# Mutating a nanobody against an ArnR1-like winged helix-turn-helix protein

Our target is an ArnR1-like winged helix-turn-helix domain-containing protein from Eubacteriales: MSPKQEDIFLHLYAKFKPIDKFFAVKILEDLIIKGELYIEEIYLIFSNRKKAKIRKIIDELYKNHLIQETDKNNKKIYKITNSGEQLIMESYKNHPFF

Our starting binder is a nanobody: QVQLVESGGGLVQAGGSLRLSCAASGLDDDYFLLGWFRQAPGKEREFVAAILNTGGSSYADSVKGRFTISRDNSKNTQYLQMNSLKPEDTAVYYCAAQKITALVGREGLPYWGQGTQVTVSS

Predicted complex (target, then binder):
């Protein structure tokens, strides 16, 4: 990972350990693309692997107000918040080529 | 291939308004963060505004409250409404697009338009 890529991750993830940044970003990006996702759809992003780690990342995203959780069809559903969108956009704004 | 074409630049007096357009082609089914940057002579290119496919937007502090970014997904076109223009807004304005899933990888370099000149006279 180049120094510029690490700087982007540090700016984007002030609240996460470095090794979890990839999973958190992917979850937030997919929520932007799809609008909302059920928990099982979030697990499918990673082929149903590492569910315990993904659960912890979801909890941290929720605790930090980057995603919101509601009930729909008797299942938990997640949506990105304005704060989550701003976090993603800040990483793109500070990229040297964007 | 993604192509971005800017239009709407020109000469305007301070306090006036301009609306920039950026027509995009080649976006396929991918989702892009769209935005505008500007570069004044002798200065670095600086961020102006960006907008997600969801409508979520962000602005540089220097333009907040005066500029509004929007997009029409049906036309693959984004717009920058620039109000209350100041001489300091004089620059070449560049339309930009970045694939959303490229944050951590080298998937898709940013795409740039050729730029459109905005000149604000006092």
């Amino acid at each position: 990972m180049s120094p510029k890529q690490e700087d982007i991750f540090l700016h984007l993830y002030a609240k996460f350990k470095p090794i979890d940044k990839f999973f958190a970003v992917k979850i937030l990006e997919d929520l932007i693309i799809k609008g909302e996702l059920y928990i099982e759809e979030i697990y499918l992003i990673f082929s149903n692997r590492k569910k315990a780690k993904i659960r912890k990342i979801i909890d941290e995203l929720y605790k930090n107000h980057l995603i919101q959780e509601t009930d729909k069809n008797n299942k938990k559903i997640y949506k990105i918040t304005n704060s989550g969108e701003q976090l993603i956009m800040e990483s793109y704004k500070n990229h040297p080529f964007f | 291939q993604v192509q971005l074409v800017e239009s709407g630049g020109g000469l305007v007096q301070a306090g006036g308004s301009l609306r920039l357009s950026c027509a995009a082609s080649g976006l396929d089914d991918d989702y892009f963060l769209l935005g505008w940057f500007r570069q004044a002579p002798g200065k670095e290119r600086e961020f102006v505004a960006a907008i997600l496919n969801t409508g979520g937007s962000s602005y540089a502090d220097s333009v907040k409250g005066r500029f509004t970014i929007s997009r029409d997904n049906s036309k693959n076109t984004q717009y920058l409404q620039m109000n209350s223009l100041k001489p300091e807004d004089t620059a070449v304005y560049y339309c930009a697009a970045q694939k959303i899933t490229a944050l951590v990888g080298r998937e898709g370099l940013p795409y740039w338009g050729q730029g459109t000149q905005v000149t604000v006279s006092s």

The site is mostly helical. One stretch of the target presents Phe22, Val25, Glu29, Ile32 and Ile33, and another presents Glu85, Met89 and Tyr92, followed by a loop carrying Phe97 and Phe98. The nanobody meets them with its three CDR loops and part of its framework.

All the structures and effects we discuss come from computational predictions judged at the interface, and none is measured. Numbering runs sequentially along each chain, without an antibody scheme. Each step mutates the best design so far, which I call the baseline.

## 1. L33R and L103F

We begin with the binder's Leu33, in CDR1, which rests on target Met89 and Tyr92, and its Leu103, in CDR3, which rests on target Val25. The L33R/L103F variant's engagement with the target likely fades sharply, so we keep the starting design. No reliable pose emerges. Burying arginine's charge against methionine and tyrosine could be costly, though this pair alone cannot assign blame.

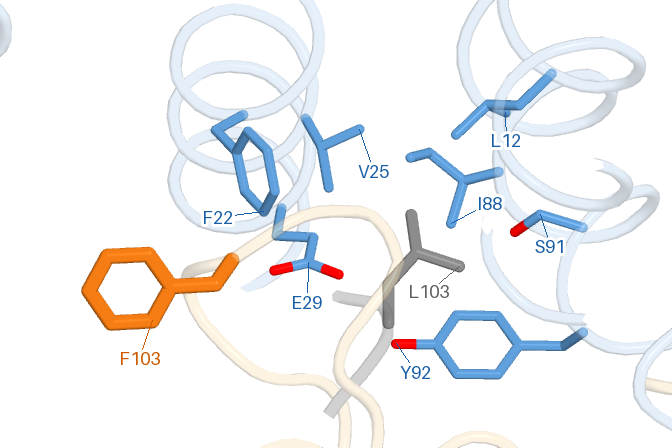
L103F near target Val25, Glu29 and Tyr92, with the variant overlaid on the earlier pose, the old side chain gray, the new one orange and the target blue. In every panel, a dashed line is a polar contact in that particular model; the text goes by what most predictions agree on, which may be fewer bonds.

## 2. Y59F and L103Y

Tyr59, in the binder's CDR2, has no lasting contact, while Leu103 still leans on target Val25. Basically, Y59F with L103Y pushes predicted binding nowhere, and the baseline stands. Phe59 grazes target Lys93, Tyr103 makes a backbone hydrogen bond to target Glu29, and binder Ala102 meets target Lys26. Position 103 seems able to accommodate a ring.

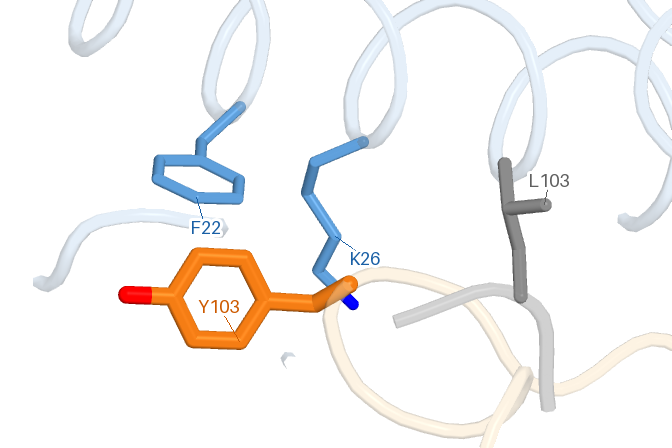
L103Y beside target Phe22 and Lys26, with the old binder overlaid on the new pose.

## 3. Y31S, L52V and S57I

In CDR1, binder Tyr31 touches target Ile33. In CDR2, Leu52 spans target Ile32, Glu85 and Met89, and Ser57's backbone hydrogen-bonds to target Gln86. I'd call this trio a predicted loser for binding, and we drop it. The model settles on no convincing pose. Perhaps valine is too short to span leucine's patch, but any of the three could contribute.

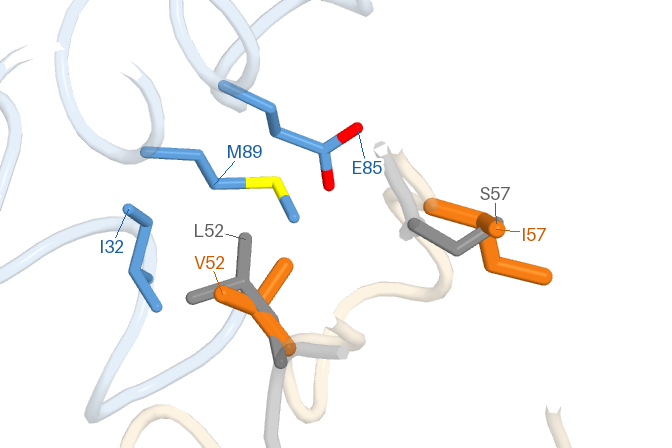
L52V and S57I with target Ile32, Glu85 and Met89.

## 4. T101Y and A102P

These CDR3 neighbors make only glancing contact, Thr101 with target Lys26, Glu29 and Ile33, and Ala102 with target Glu29 and Tyr92. With T101Y and A102P, the binder's predicted affinity falls steeply, so neither stays. There is no dependable pose to inspect. A bulky ring beside a rigid proline may keep the loop from fitting against the helices.

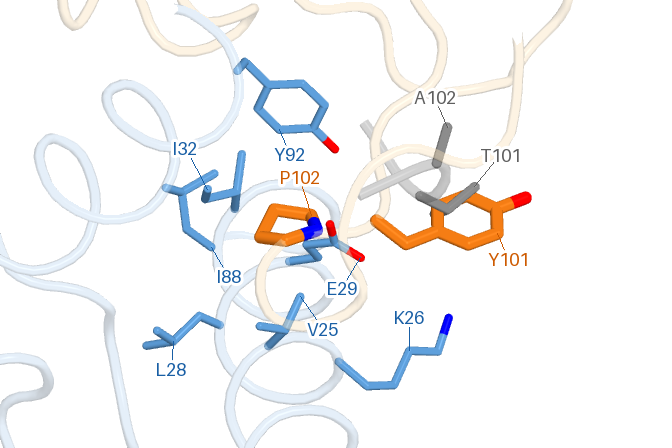
T101Y and A102P near target Lys26, Glu29 and Tyr92, with the variant overlaid on the earlier pose.

## 5. D30R and G56A

The binder's Asp30, in CDR1, makes no steady contact, and Gly56, in CDR2, just brushes target Glu85 and Met89. Placed in the baseline, D30R and G56A favorably shift modelled binding, and we carry both forward.

Ala56 now sits against target Glu85, while Arg30 finds no steady partner. Binder Val104 gains a backbone hydrogen bond to target Glu29, although Leu52 releases target Ile32 and Leu103 releases target Val25. The added methyl may fill a small gap, but the charge reversal could matter too.

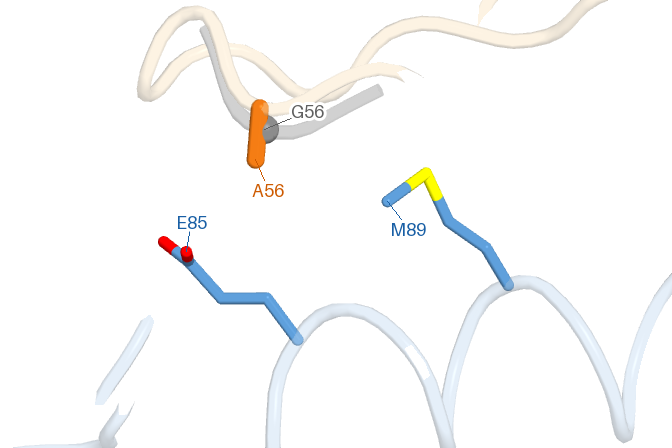
G56A beside target Glu85 and Met89.

## 6. L33K and A102L

Binder Leu33 covers target Met89 and Tyr92, while Ala102 now has no regular partner. The L33K/A102L variant's engagement with the target likely fades, and we set it aside.

The pose moves, and Lys33 keeps only Tyr92. Leu102 reaches target Val25, Leu28 and Ile88 and hydrogen-bonds to Glu29 through its backbone, but binder Ile100 and Val104 lose packing. The larger side chain may win its contacts by displacing its neighbors.

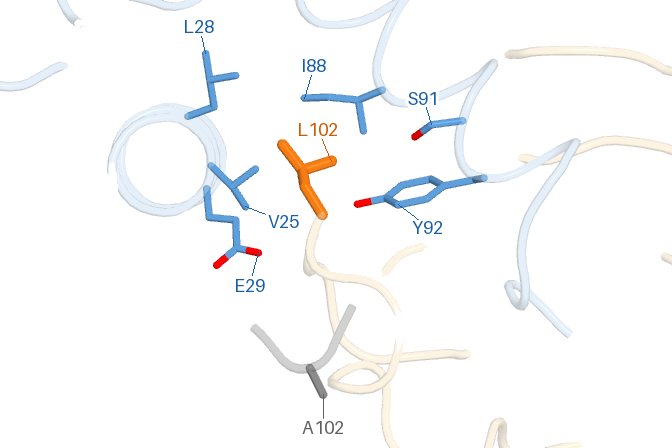
A102L among target Val25, Leu28, Glu29 and Ile88, with the old binder overlaid on the new pose.

## 7. L52N, R106P and P110A

Binder Leu52 lies against target Glu85 and Met89. In CDR3, Arg106 has no stable contact, and Pro110 rests on target Phe97. Basically, these mutations push predicted binding far downward, leaving the baseline unchanged. No trustworthy pose appears. Asparagine may be too polar beside Met89, and moving a proline could reshape CDR3.

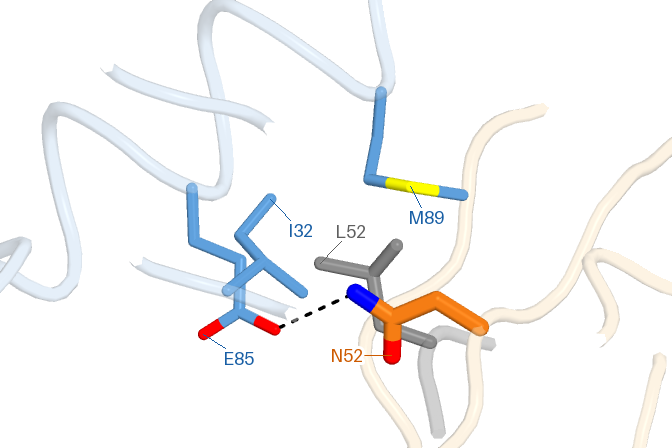
L52N with target Ile32, Glu85 and Met89.

## 8. Y31N, Q98S and G105Y

Binder Tyr31 contacts target Ile33. In CDR3, Gln98 contacts target Tyr92, and Gly105 holds on to nothing. I'd call this set neutral for predicted binding, so we leave it behind.

Asn31 touches target Glu29 and Ile33, and Ser98 retains Tyr92. Tyr105 lies on target Phe22 and hydrogen-bonds to the backbone of Pro18 and Phe22. However, binder Val104 loses its hold on target Phe22 and Glu29, so the gains and losses may cancel.

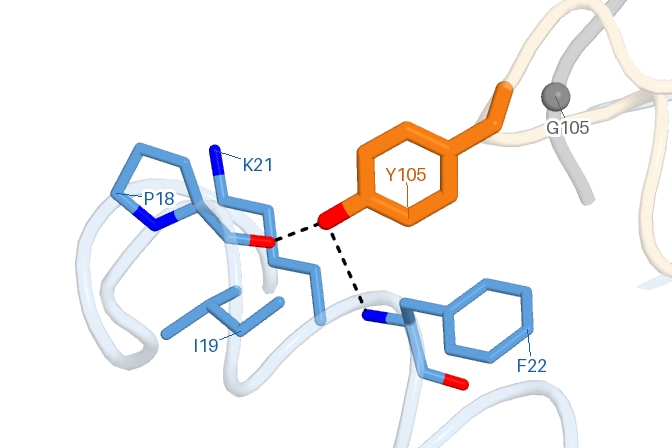
G105Y beside target Pro18, Ile19, Lys21 and Phe22.

## 9. L52R, I100L and L103G

Binder Leu52 meets target Glu85 and Met89. In CDR3, Ile100 meets target Glu29 and Ile33, and Leu103 skims Glu29 and Ile88. With L52R, I100L and L103G, expected affinity falls dramatically, and we discard the variant. Its pose is unresolved. Arginine might seem a natural partner for Glu85, but its charge may fit poorly among the surrounding nonpolar side chains.

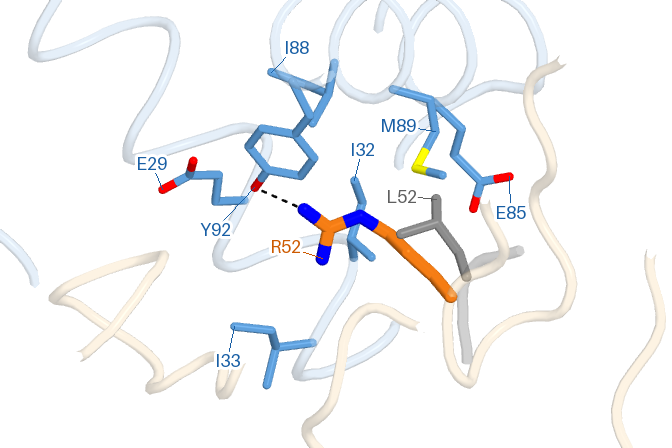
L52R among target Ile32, Glu85, Ile88 and Met89.

## 10. L33H and V104I

Binder Leu33 sits on target Met89 and Tyr92. Val104, in CDR3, sits on target Phe22 and Val25, with a backbone hydrogen bond to Glu29. Placed in the baseline, L33H and V104I unfavorably shift modelled binding, so both go.

In a shifted pose, His33 touches target Tyr92 and Phe97 but leaves Met89. Ile104 keeps the packing without the hydrogen bond, and binder Gln98 loses target Tyr92. The polar ring may be a poor substitute for leucine here.

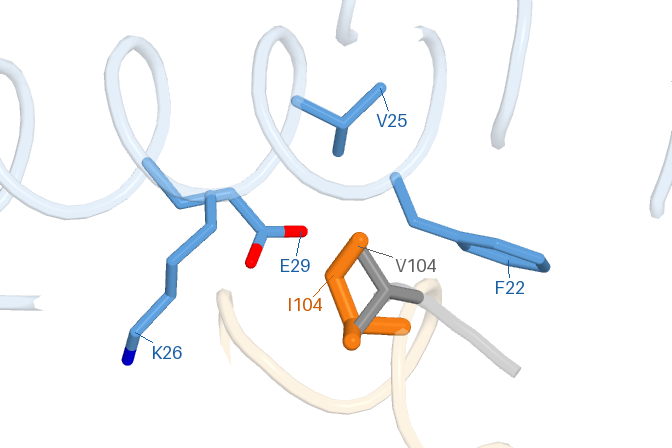
V104I with target Phe22, Val25, Lys26 and Glu29.

## 11. L33V and L103F

Again we change binder Leu33, on target Met89 and Tyr92, and Leu103, which only grazes target Glu29 and Ile88. The L33V/L103F variant's engagement with the target likely remains steady, and we keep the baseline.

The pose shifts, with Val33 retaining Tyr92 and Phe103 reaching target Lys21 and Val25. Since L103F is tolerated here, arginine becomes the likelier culprit in step 1, although the baselines differ. Losing the Met89 contact is apparently affordable in this variant.

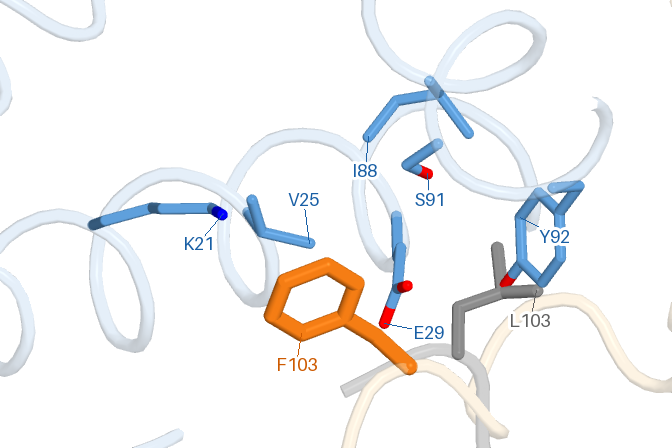
L103F near target Lys21, Val25 and Glu29.

## 12. N53W, T101G and R106G

Binder Asn53, in CDR2, lightly touches target Ile32. Thr101 brushes target Glu29 and Ile33, and Arg106 has no steady partner. Basically, these three mutations push predicted binding upward, giving us a new baseline.

Trp53 covers target Ile32 and Ile33 and hydrogen-bonds to Ile32's backbone. Gly101 makes backbone hydrogen bonds to target Glu29 and Tyr92, and binder Ala102 adds another to Tyr92. Gly106 stays unengaged, and binder Ser58 and Val104 each lose a hydrogen bond. Plausibly, tryptophan buries nonpolar surface while glycine lets CDR3 settle closer.

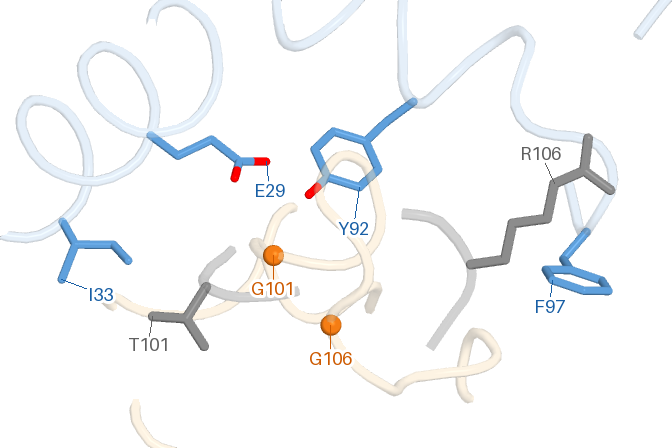
T101G and R106G with target Glu29, Ile33, Tyr92 and Phe97.

## 13. L33F, L52V and G101T

Binder Leu33 contacts target Met89 and Tyr92, Leu52 contacts Ile32, Glu85 and Met89, and Gly101's backbone bonds to Glu29 and Tyr92. I'd call this combination a loser for predicted binding, and the baseline holds.

Phe33 keeps both partners, but Val52 no longer reaches Glu85, and Thr101 loses both hydrogen bonds. That fits the idea that position 101 needs to be small, without isolating it.

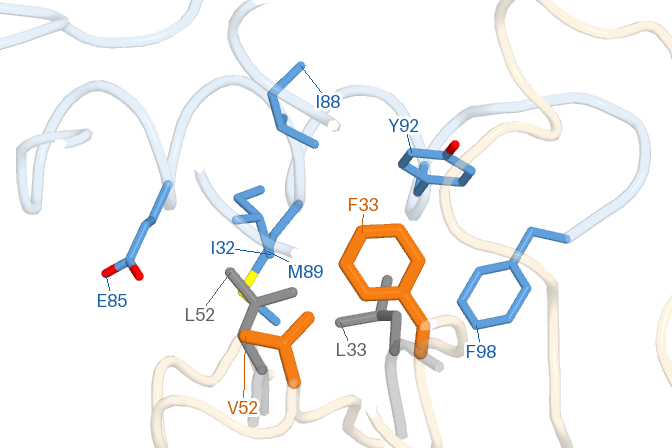
L33F and L52V with target Ile32, Glu85, Met89 and Tyr92.

## 14. Y31S and Q98V

Binder Tyr31 lies on target Ile33, and binder Gln98 now lies between target Tyr92 and Phe98. With Y31S and Q98V, predicted affinity rises, and we adopt both.

Ser31 scarcely reaches Ile33, while Val98 keeps both aromatic partners. The contacts don't explain the gain, though nonpolar valine may suit those rings better than an amide. Y31S also appeared in step 3, so that loss may have come from its companions.

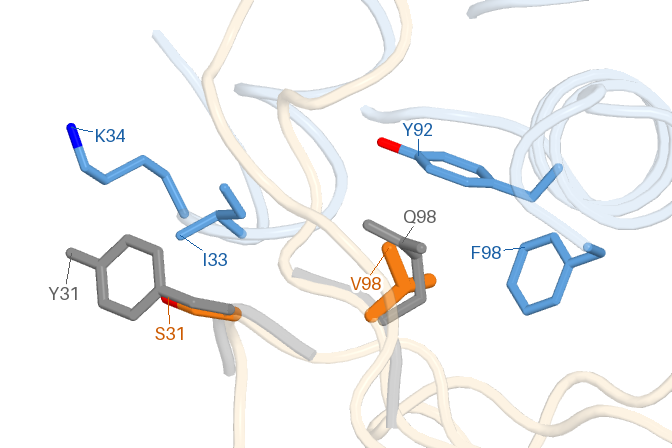
Q98V and Y31S with target Ile33, Lys34, Tyr92 and Phe98.

## 15. G101Y and G108M

In CDR3, Gly101 hydrogen-bonds through its backbone to target Glu29 and Tyr92, and Gly108 grazes target Phe97. Placed in the baseline, G101Y and G108M unfavorably shift computed binding, so the glycines stay.

Tyr101 contacts target Lys26, Glu29, Asp30 and Ile33 and hydrogen-bonds to Asp30, but keeps only the Tyr92 backbone bond. Met108 reaches target Tyr92, His95 and Phe97, while binder Leu109 loses Phe97. The extra bulk may disturb the loop more than the new contacts repay.

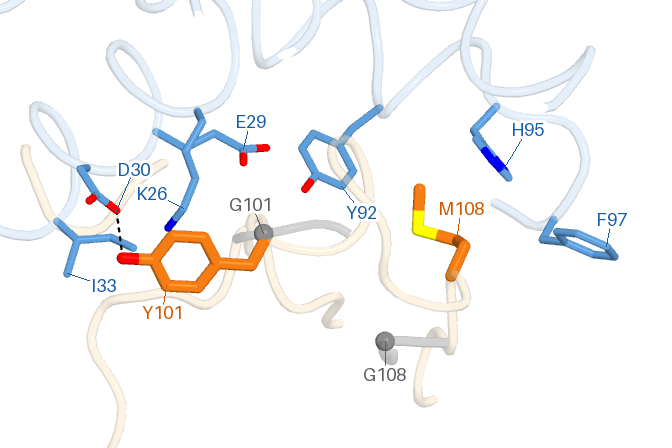
G101Y and G108M with target Glu29, Asp30, Tyr92, His95 and Phe97.

## 16. S58T and I100L

Binder Ser58, in CDR2, touches target Met89, and Ile100 touches target Glu29 and Ile33. The S58T/I100L variant's engagement with the target likely intensifies, and it becomes the baseline.

Thr58 stays on Met89, while Leu100 adds target Ile32 and Tyr92 to its contacts. Leucine branches farther from the backbone, which may help it bridge the helices. The loss in step 9 now looks more attributable to L52R or L103G.

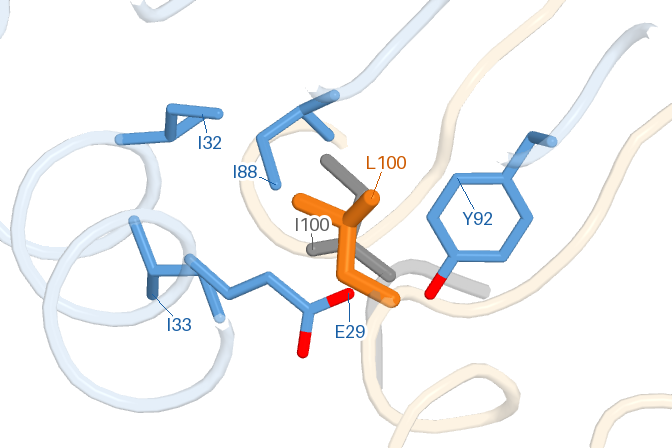
I100L among target Glu29, Ile32, Ile33, Ile88 and Tyr92.

## What this target wants

The best design comes from step 16 and carries D30R, Y31S, N53W, G56A, S58T, Q98V, I100L, T101G and R106G. Its modelled interface is confident, and it is predicted to bind far better than the starting design.

Here is its sequence: QVQLVESGGGLVQAGGSLRLSCAASGLDDRSFLLGWFRQAPGKEREFVAAILWTGASTYADSVKGRFTISRDNSKNTQYLQMNSLKPEDTAVYYCAAVKLGALVGGEGLPYWGQGTQVTVSS

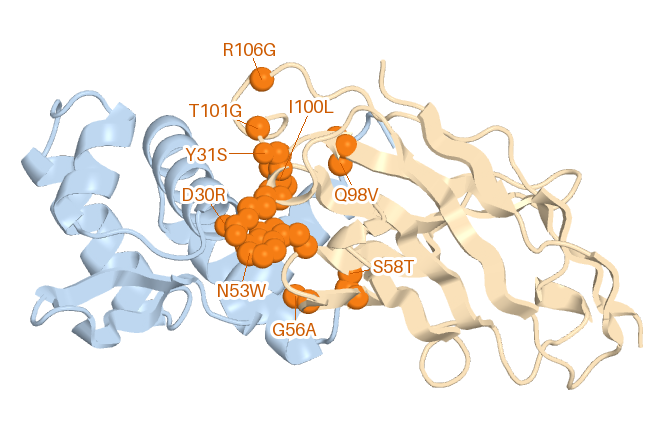
The whole final complex, with the target pale blue, the binder pale orange and side chains that differ from the start as orange spheres.

Because the mutations come in groups, these lessons are inferences. The predictions favor medium-sized nonpolar side chains around target Ile32, Met89 and Tyr92, supplied by binder Leu33, Leu52, Val98 and Leu100. Binder Leu103 and Val104 cover the area around target Val25, with rings tolerated at 103. Binder Phe37, Leu109, Pro110 and Trp112 enclose target Phe97 and Phe98.

They also favor a small, close-fitting CDR3 turn, where Gly101 and Ala102 offer backbone hydrogen bonds, both to target Tyr92 and the glycine also to Glu29. In CDR2, Trp53 bonds to the backbone of target Ile32, Thr54 and Ala56 meet target Glu85, and Ser57's backbone bonds to target Gln86.

The predictions argue against charged or polar residues at binder position 33, replacing Leu52, and adding bulk at 101 or 102. Above all, they favor new contacts that leave the neighboring ones in place.